# Minibinder variants against Acinetobacter SecB

The target is the preprotein translocase subunit SecB from Acinetobacter.

Target sequence: MSVKLLDHKVMRSLVIFNSDLMDFFSKVKTVEDLPLNHEIIQPTDSVDGIYFVHYQFKHEPKLLEDNDEVKELAVIDMFFRFEVIDEEEVEQKLNNCIPSICYPYMRSFLNTLFANSGVEPVYLPLWFYKDS

Starting binder sequence: QSFFLGDDMDPAWIDVVLRFAIKLIKESPKNAKEIVRYYFGDGDDVDEIAGLLLAAAEGGDKDELIRRARRILRRRQQ

Co-folded model of the target and the binder:
């Protein structure tokens, strides 16, 4: 397949360690339990074959509705620049990169963050294609 | 001084960062100037850039407003 990761940036990283966040992670079993989102971006006046993926982890507390003072407790925004050599089915090709390329970078970032923060260990799941 | 972009940012990255800044401004319009300062650095043009990105966040023509913001940022390099 003709998709190549050129570079990436962590554009925003905000994590407040508290019992709600740690409780959330204690219940994660599969990648589908994680609040991950993505968007494919083609910049204005883009170079042919160059696309960006905005990949976001965003955990928002649900139980705090008083006066709308709820703040995001954990958000990480990663941006990936890809080269797609054959520009047929670009969206499908990039969507295949989300679990295979983008998720491992996010998993590594989060695992490293927890490992260096003195909190309890967190196991983020590996991604596998269609299996159990 | 732009912490995030440095001095010689790839123009494609500037566009992507402008798009992300618009999203952040949509979340917190009061912080538009500080968001511009963080991603693009301080300067005499911060108010003008923030105004363009606020307009985009409020439903303006995003592509046009990004092009105008990018033109202002390019003048810093002159």
């Amino acid at each position: 397949m003709s998709v190549k990761l050129l570079d990436h940036k962590v554009m925003r990283s905000l994590v407040i360690f508290n019992s709600d966040l740690m409780d959330f992670f204690s219940k994660v079993k599969t990648v589908e339990d994680l609040p991950l989102n993505h968007e494919i971006i083609q910049p204005t006046d883009s170079v042919d074959g160059i696309y960006f993926v905005h990949y976001q982890f965003k955990h928002e507390p649900k139980l705090l509705e008083d006066n709308d003072e709820v703040k995001e407790l954990a958000v990480i925004d990663m941006f990936f620049r890809f080269e797609v050599i054959d520009e047929e089915e670009v969206e499908q090709k990039l969507n295949n990169c989300i679990p295979s390329i983008c998720y491992p970078y996010m998993r590594s970032f989060l695992n490293t963050l927890f490992a260096n923060s003195g909190v309890e260990p967190v196991y983020l799941p590996l991604w596998f294609y269609k299996d159990s | 001084q732009s912490f995030f972009l440095g001095d010689d940012m790839d123009p494609a990255w500037i566009d992507v960062v402008l798009r992300f800044a618009i999203k952040l401004i949509k979340e917190s319009p009061k912080n538009a100037k500080e968001i511009v300062r963080y991603y693009f650095g301080d300067g005499d043009d911060v108010d003008e850039i923030a105004g363009l990105l606020l307009a985009a966040a409020e439903g303006g023509d995003k592509d046009e407003l990004i092009r105008r913001a990018r033109r202002i940022l390019r003048r810093r390099q002159q």

All structures and binding effects here are computed predictions, not measurements.

1. Tyrosine in place of the binder's Trp13, with glutamine in place of Phe20, is predicted to bind far more loosely than the starting design. Trp13 hydrogen-bonds to target Asp7 and lies against Met11, Phe52 and Phe79, while Phe20 covers target Met11, His54 and Phe79. The variant cannot be placed reliably, so lost hydrophobic packing is only a likely explanation.

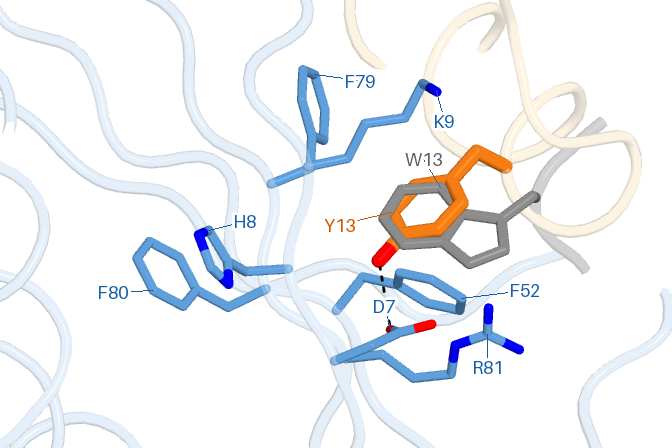
Tyrosine in place of Trp13, with the old side chain gray, the new one orange, and target residues including Asp7, Phe52 and Phe79 blue. Only one of the repeated predictions is pictured each time, with dashes for its possible hydrogen bonds; the text goes by what most predictions agree on, which may be fewer bonds.

2. With valine in place of Ile14 and isoleucine in place of Val16, predicted binding is better than that of the running best. Position 16 keeps target Phe52 and Phe79 and now reaches Ile41, while position 14 has no lasting contact either way. The extra carbon at 16 may fill this hydrophobic patch better, though it is not tested alone. Both edits are carried forward.

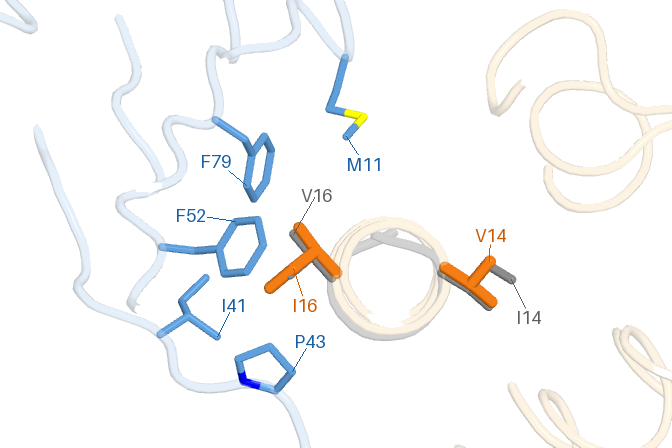
Isoleucine in place of Val16 and valine in place of Ile14, shown with target Ile41, Phe52 and Phe79.

3. Glutamate in place of Trp13, with leucine in place of Val17, is expected to impair binding severely. Glu13 forms salt bridges with target Lys9 and Arg81 but gives up the indole's broad packing and its hydrogen bond to Asp7. Leu17 meets target Met11 as valine does. Charge pairing seems a poor substitute for the large ring.

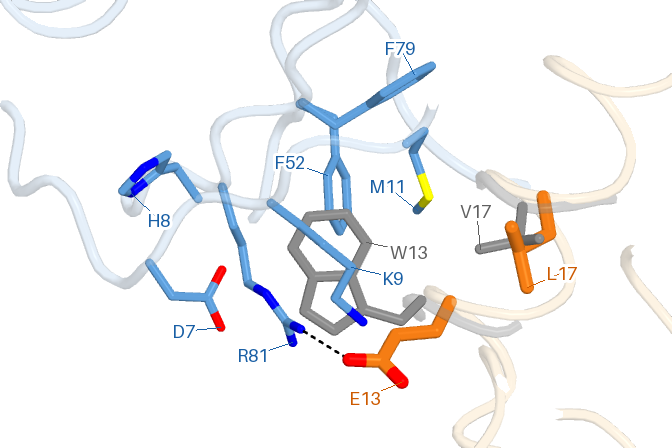
Glutamate in place of Trp13 and leucine in place of Val17, shown with target Lys9, Met11 and Arg81.

4. Carrying leucine in place of Ala12 and lysine in place of Asp63, the binder is predicted to be stronger than the running best. Alanine touches only target Phe52, whereas leucine also reaches Pro43 and Val47. Lys63 rests on target Thr44, which aspartate only grazes. Either longer side chain may help by covering more of this target loop, and both are kept.

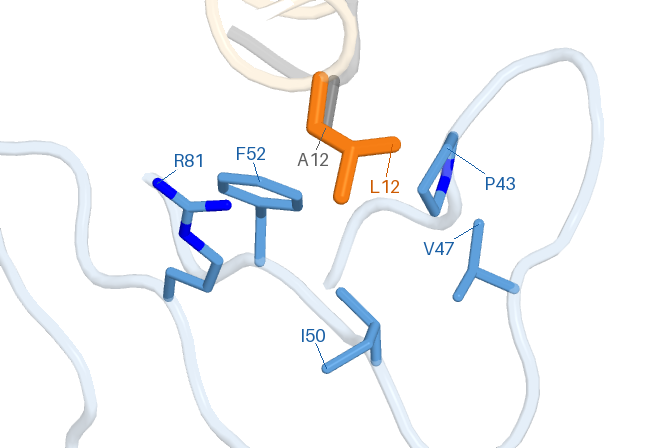
Leucine in place of Ala12, shown with target Pro43, Val47 and Phe52.

5. Glutamate in place of Arg19 and leucine in place of Phe20 yield a far looser predicted binder. Glu19 loses arginine's hydrogen bond to target Thr44, and the binder's Asp15 loses part of its hold there too. Leu20 retains target Met11 and Phe79 but falls short of Arg12, His54 and Asp77, suggesting that this site needs breadth as well as hydrophobicity.

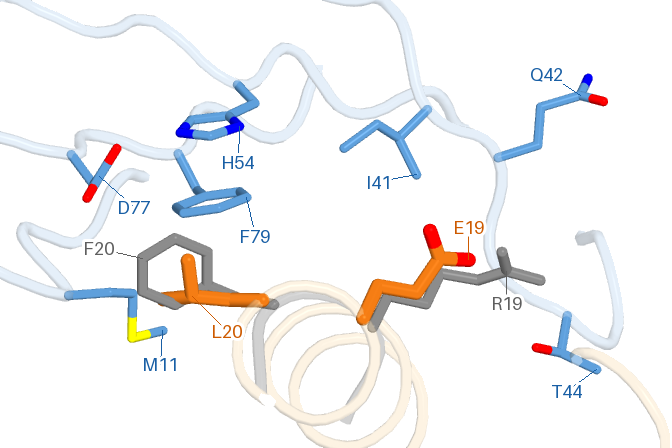
Leucine in place of Phe20 and glutamate in place of Arg19, shown with target Met11, Thr44, His54 and Phe79.

6. Arginine in place of Leu12, with tryptophan in place of Ile16, is modelled as far looser than the running best. Both original side chains sit on the hydrophobic patch around target Phe52. No dependable bound arrangement emerges, but added charge and bulk may be more than this patch can accommodate.

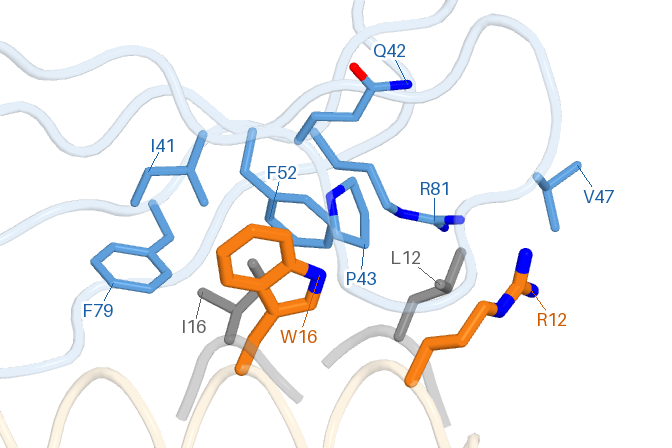
Tryptophan in place of Ile16 and arginine in place of Leu12, shown with target Pro43, Val47, Phe52 and Phe79.

7. With phenylalanine in place of Leu12, tyrosine in place of Phe20 and histidine in place of Arg67, computed binding is far worse. Phe12 keeps leucine's partners, and Tyr20 adds hydrogen bonds to target Arg12 and Asp77. His67, however, loses the contact with target Thr44 and the salt bridge to Asp45. That loss may contribute, as may the cost of burying a hydroxyl.

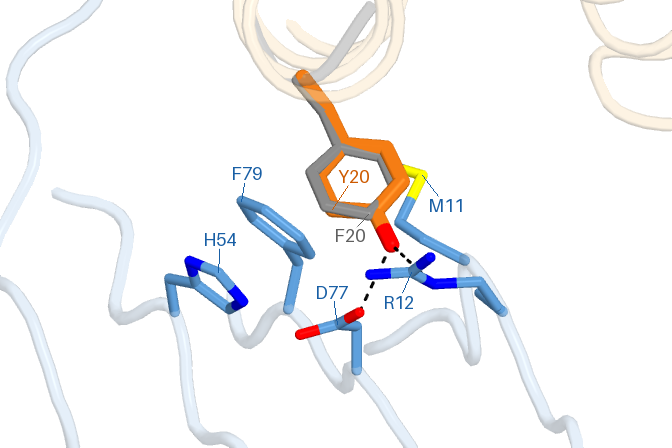
Tyrosine in place of Phe20, shown with target Arg12, His54, Asp77 and Phe79.

8. Valine in place of Phe4, with lysine in place of Arg70, leaves predicted binding about the same. Val4 still touches target Met11 and trades packing against Lys9 and Val10 for a backbone hydrogen bond to Lys9. Lys70 preserves the salt bridge to target Asp45, so either positive side chain appears to serve. Neither edit is kept.

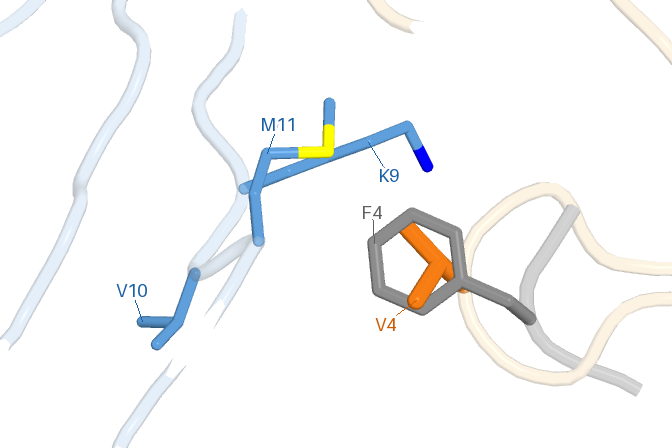
Valine in place of Phe4, shown with target Lys9, Val10 and Met11.

9. Carrying glutamine in place of Leu12, phenylalanine in place of Tyr38 and lysine in place of Arg70, the binder is predicted to be on par with the running best. Gln12 leaves target Pro43 and Val47 but keeps Phe52 and hydrogen-bonds to Arg81, which may compensate. Position 38 has little contact to lose, and Lys70 here only grazes target Asp45. The running best stands.

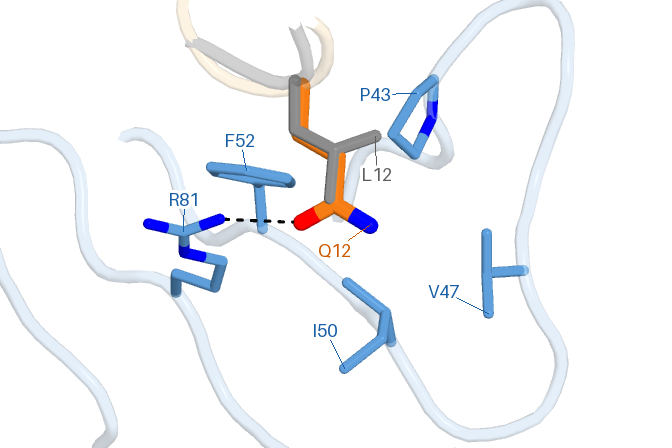
Glutamine in place of Leu12, shown with target Pro43, Val47, Phe52 and Arg81.

10. Isoleucine in place of Phe4, asparagine in place of Asp15 and tyrosine in place of Phe20 yield a looser predicted binder. Ile4 behaves like the earlier valine, and Tyr20 again bonds to target Arg12 and Asp77. Asn15 loses aspartate's hydrogen bonds to target Thr44, and the binder's Arg19 and Arg67 also let go of that residue. A weakened hold on the loop is a plausible cause.

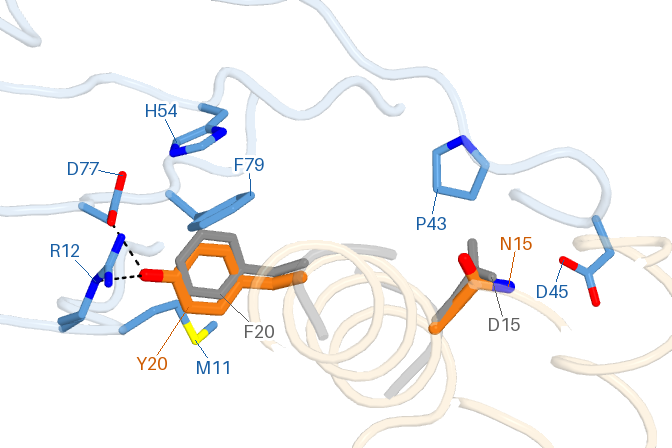
Tyrosine in place of Phe20 and asparagine in place of Asp15, shown with target Arg12, Pro43, Asp45 and Asp77.

11. Glutamine in place of Asp15, with valine in place of Tyr39, is predicted to be far looser than the running best. Gln15 keeps the hydrogen bonds to target Thr44, although the binder's Arg19 loses its own. Valine has neither the reach nor the hydroxyl to reproduce tyrosine's bond to the backbone of target Met11, which may be the costlier loss.

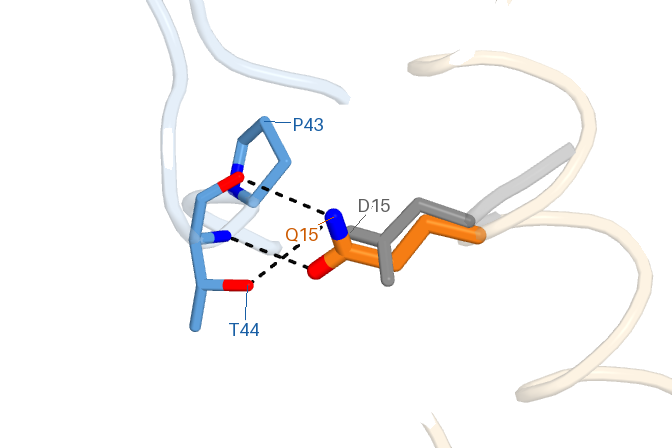
Glutamine in place of Asp15, shown with target Pro43 and Thr44.

12. With glycine in place of Val17, arginine in place of Lys33 and valine in place of Ile66, modelled binding is better than that of the running best. Gly17 largely vacates target Met11, which the binder's Phe3 now touches. Val66 settles against target Thr44, and position 33 stays out of the interface. The binder's Arg19 shifts its hydrogen bond from target Thr44 to the Gln42 backbone. Smaller side chains may allow a better fit, but the contacts single out no cause. All three edits are carried forward.

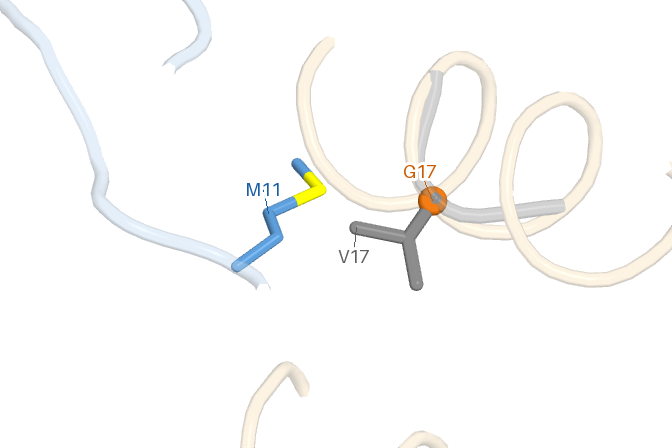
Glycine in place of Val17, shown with target Met11.

13. Tyrosine in place of Phe3, glutamate in place of Asp10 and glutamate in place of Lys63 are expected to impair binding. Tyr3 comes away from target Lys9 and Met11, while Glu10 keeps the salt bridge to target Arg81. Glu63 still touches target Thr44, but the binder's Val66 no longer does. Lost packing may be responsible, or added negative charge near the loop bearing target Asp45.

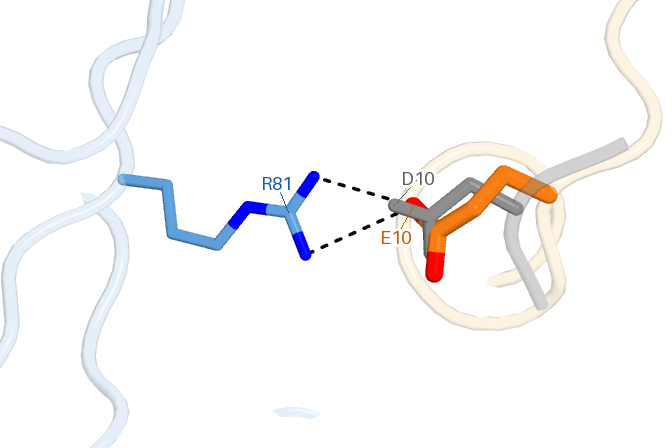
Glutamate in place of Asp10, shown with target Arg81.

14. Carrying phenylalanine in place of both Leu12 and Gly17, and histidine in place of Phe20, the binder is predicted to be far weaker. Phe12 adds contact with target Val47. Phe17 lies on target Lys9 and Met11, apparently at the expense of the binder's Phe3 and Phe4. His20 hydrogen-bonds to target Asp77 but loses Arg12 and His54. Crowding at 17 and a smaller, more polar ring at 20 could both contribute.

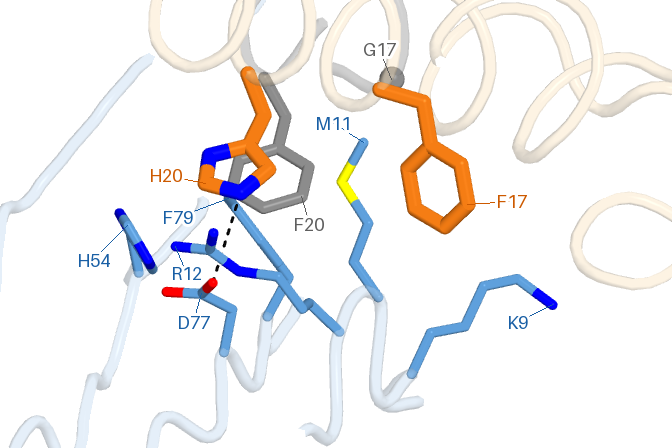
Histidine in place of Phe20 and phenylalanine in place of Gly17, shown with target Lys9, Met11, His54 and Asp77.

15. Serine in place of Trp13 and histidine in place of Lys63 yield a far looser computed binder. His63 maintains contact with target Thr44. Ser13 merely brushes target Arg81, giving up the strand residues Asp7, His8, Lys9 and Met11 along with Phe52 and Phe79. The missing indole is the likeliest cause, consistent with the earlier edits at 13.

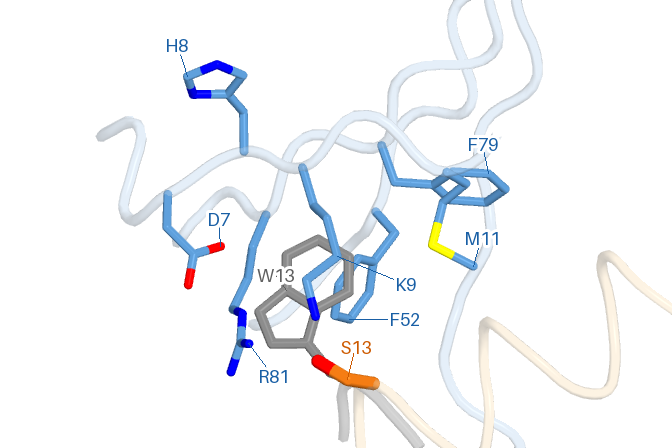
Serine in place of Trp13, shown with target Asp7, Met11, Phe52, Phe79 and Arg81.

16. Glutamine in place of Asp15, methionine in place of Ile16 and isoleucine in place of Leu24 give looser predicted binding than the running best. Gln15 retains the bonds to target Thr44, and Met16 adds target Ile41 and Pro43. However, Ile24 nearly loses target Arg12, and the binder's Val66 and Arg67 leave target Thr44. With both gains and losses, the contacts do not clearly explain the result.

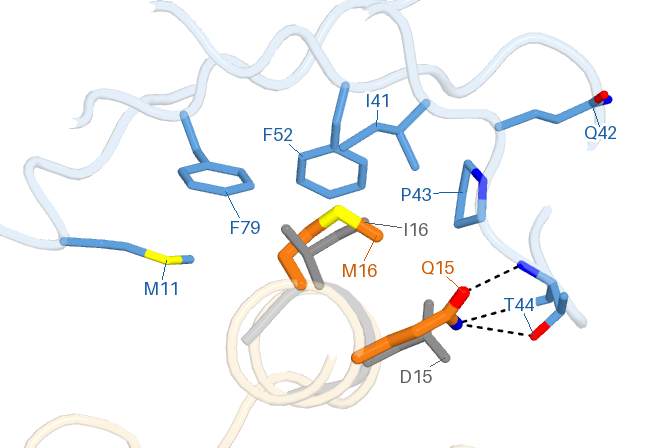
Methionine in place of Ile16 and glutamine in place of Asp15, shown with target Ile41, Pro43, Thr44 and Phe52.

17. With leucine in place of Asp10, glutamine in place of Leu24 and glutamate in place of Arg67, predicted binding is far worse. In the running best, these positions meet target Arg81, Arg12 and Asp45, respectively. The variant's placement is too uncertain to read, but removing the charge at 10 and reversing it at 67 would be expected to break their salt bridges.

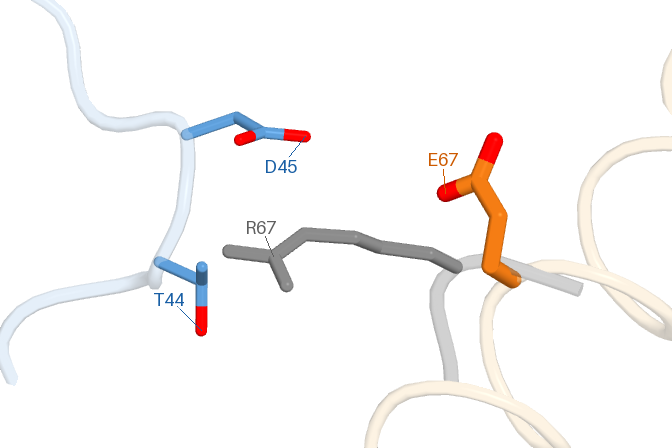
Glutamate in place of Arg67, shown with target Thr44 and Asp45.

18. Valine in place of Arg19, with threonine in place of Tyr39, is predicted to impair binding greatly. Arg19 and Tyr39 hydrogen-bond to the target backbone at Gln42 and Met11, respectively, and both bonds disappear. The short, branched replacements probably cannot span these gaps, even though threonine has a hydroxyl.

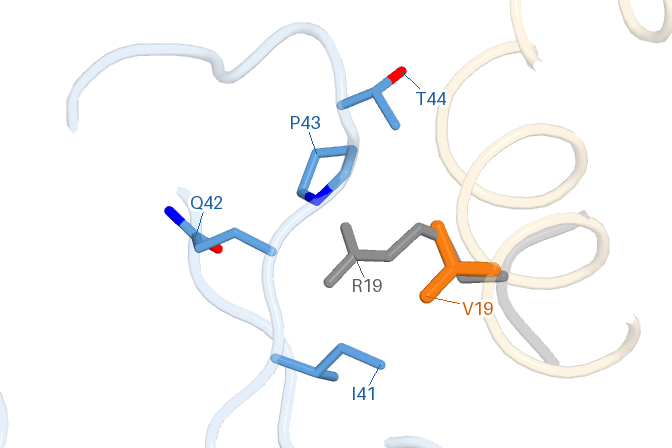
Valine in place of Arg19, shown with target Ile41, Gln42, Pro43 and Thr44.

The overall best is variant 12, which carries Leu12, Val14, Ile16, Gly17, Arg33, Lys63 and Val66. It is predicted to bind far better than the starting design, and its interface is modelled with confidence.

Final binder sequence: QSFFLGDDMDPLWVDIGLRFAIKLIKESPKNAREIVRYYFGDGDDVDEIAGLLLAAAEGGDKKELVRRARRILRRRQQ

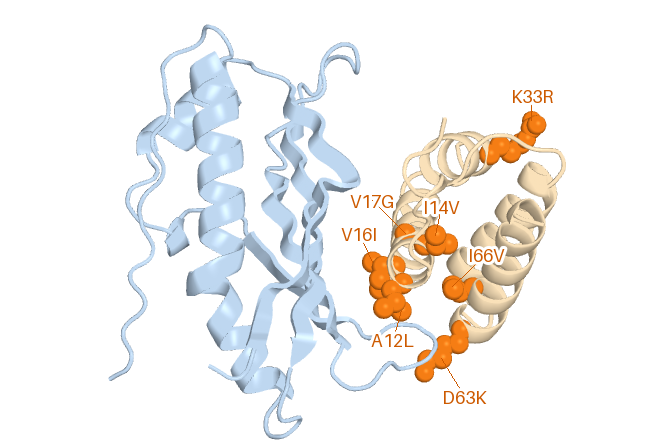
The whole final complex, with the target pale blue, the binder pale orange and the side chains that differ from the start as orange spheres.

The predictions favor a binder that covers the target's strand surface around Met11, Phe52 and Phe79 with tryptophan at 13 and phenylalanine at 20. Every variant replacing either fares worse, though always alongside other edits. Medium aliphatic side chains suit binder positions 12 and 16, with glutamine apparently tolerated at 12. Glycine at 17 may leave room for the binder's Phe3 to join Phe4 on target Lys9 and Met11.

Around this core, the predictions favor the binder's Asp15 bonding to target Thr44, and its long Arg19 and Tyr39 reaching the target backbone. Charges are best matched: binder Asp10 to target Arg81, Lys23 to target Glu39, Glu27 to target Arg12 and Lys58, and Arg67 and Arg70 to target Asp45. Binder Lys63 and Val66 add packing on target Thr44, as Leu24 does on target Arg12. The changes to avoid are large rings at binder positions 16 or 17, short side chains at 19 or 39, acids at 63 or 67, and trading the aromatic packing at 13 or 20 for new polar contacts.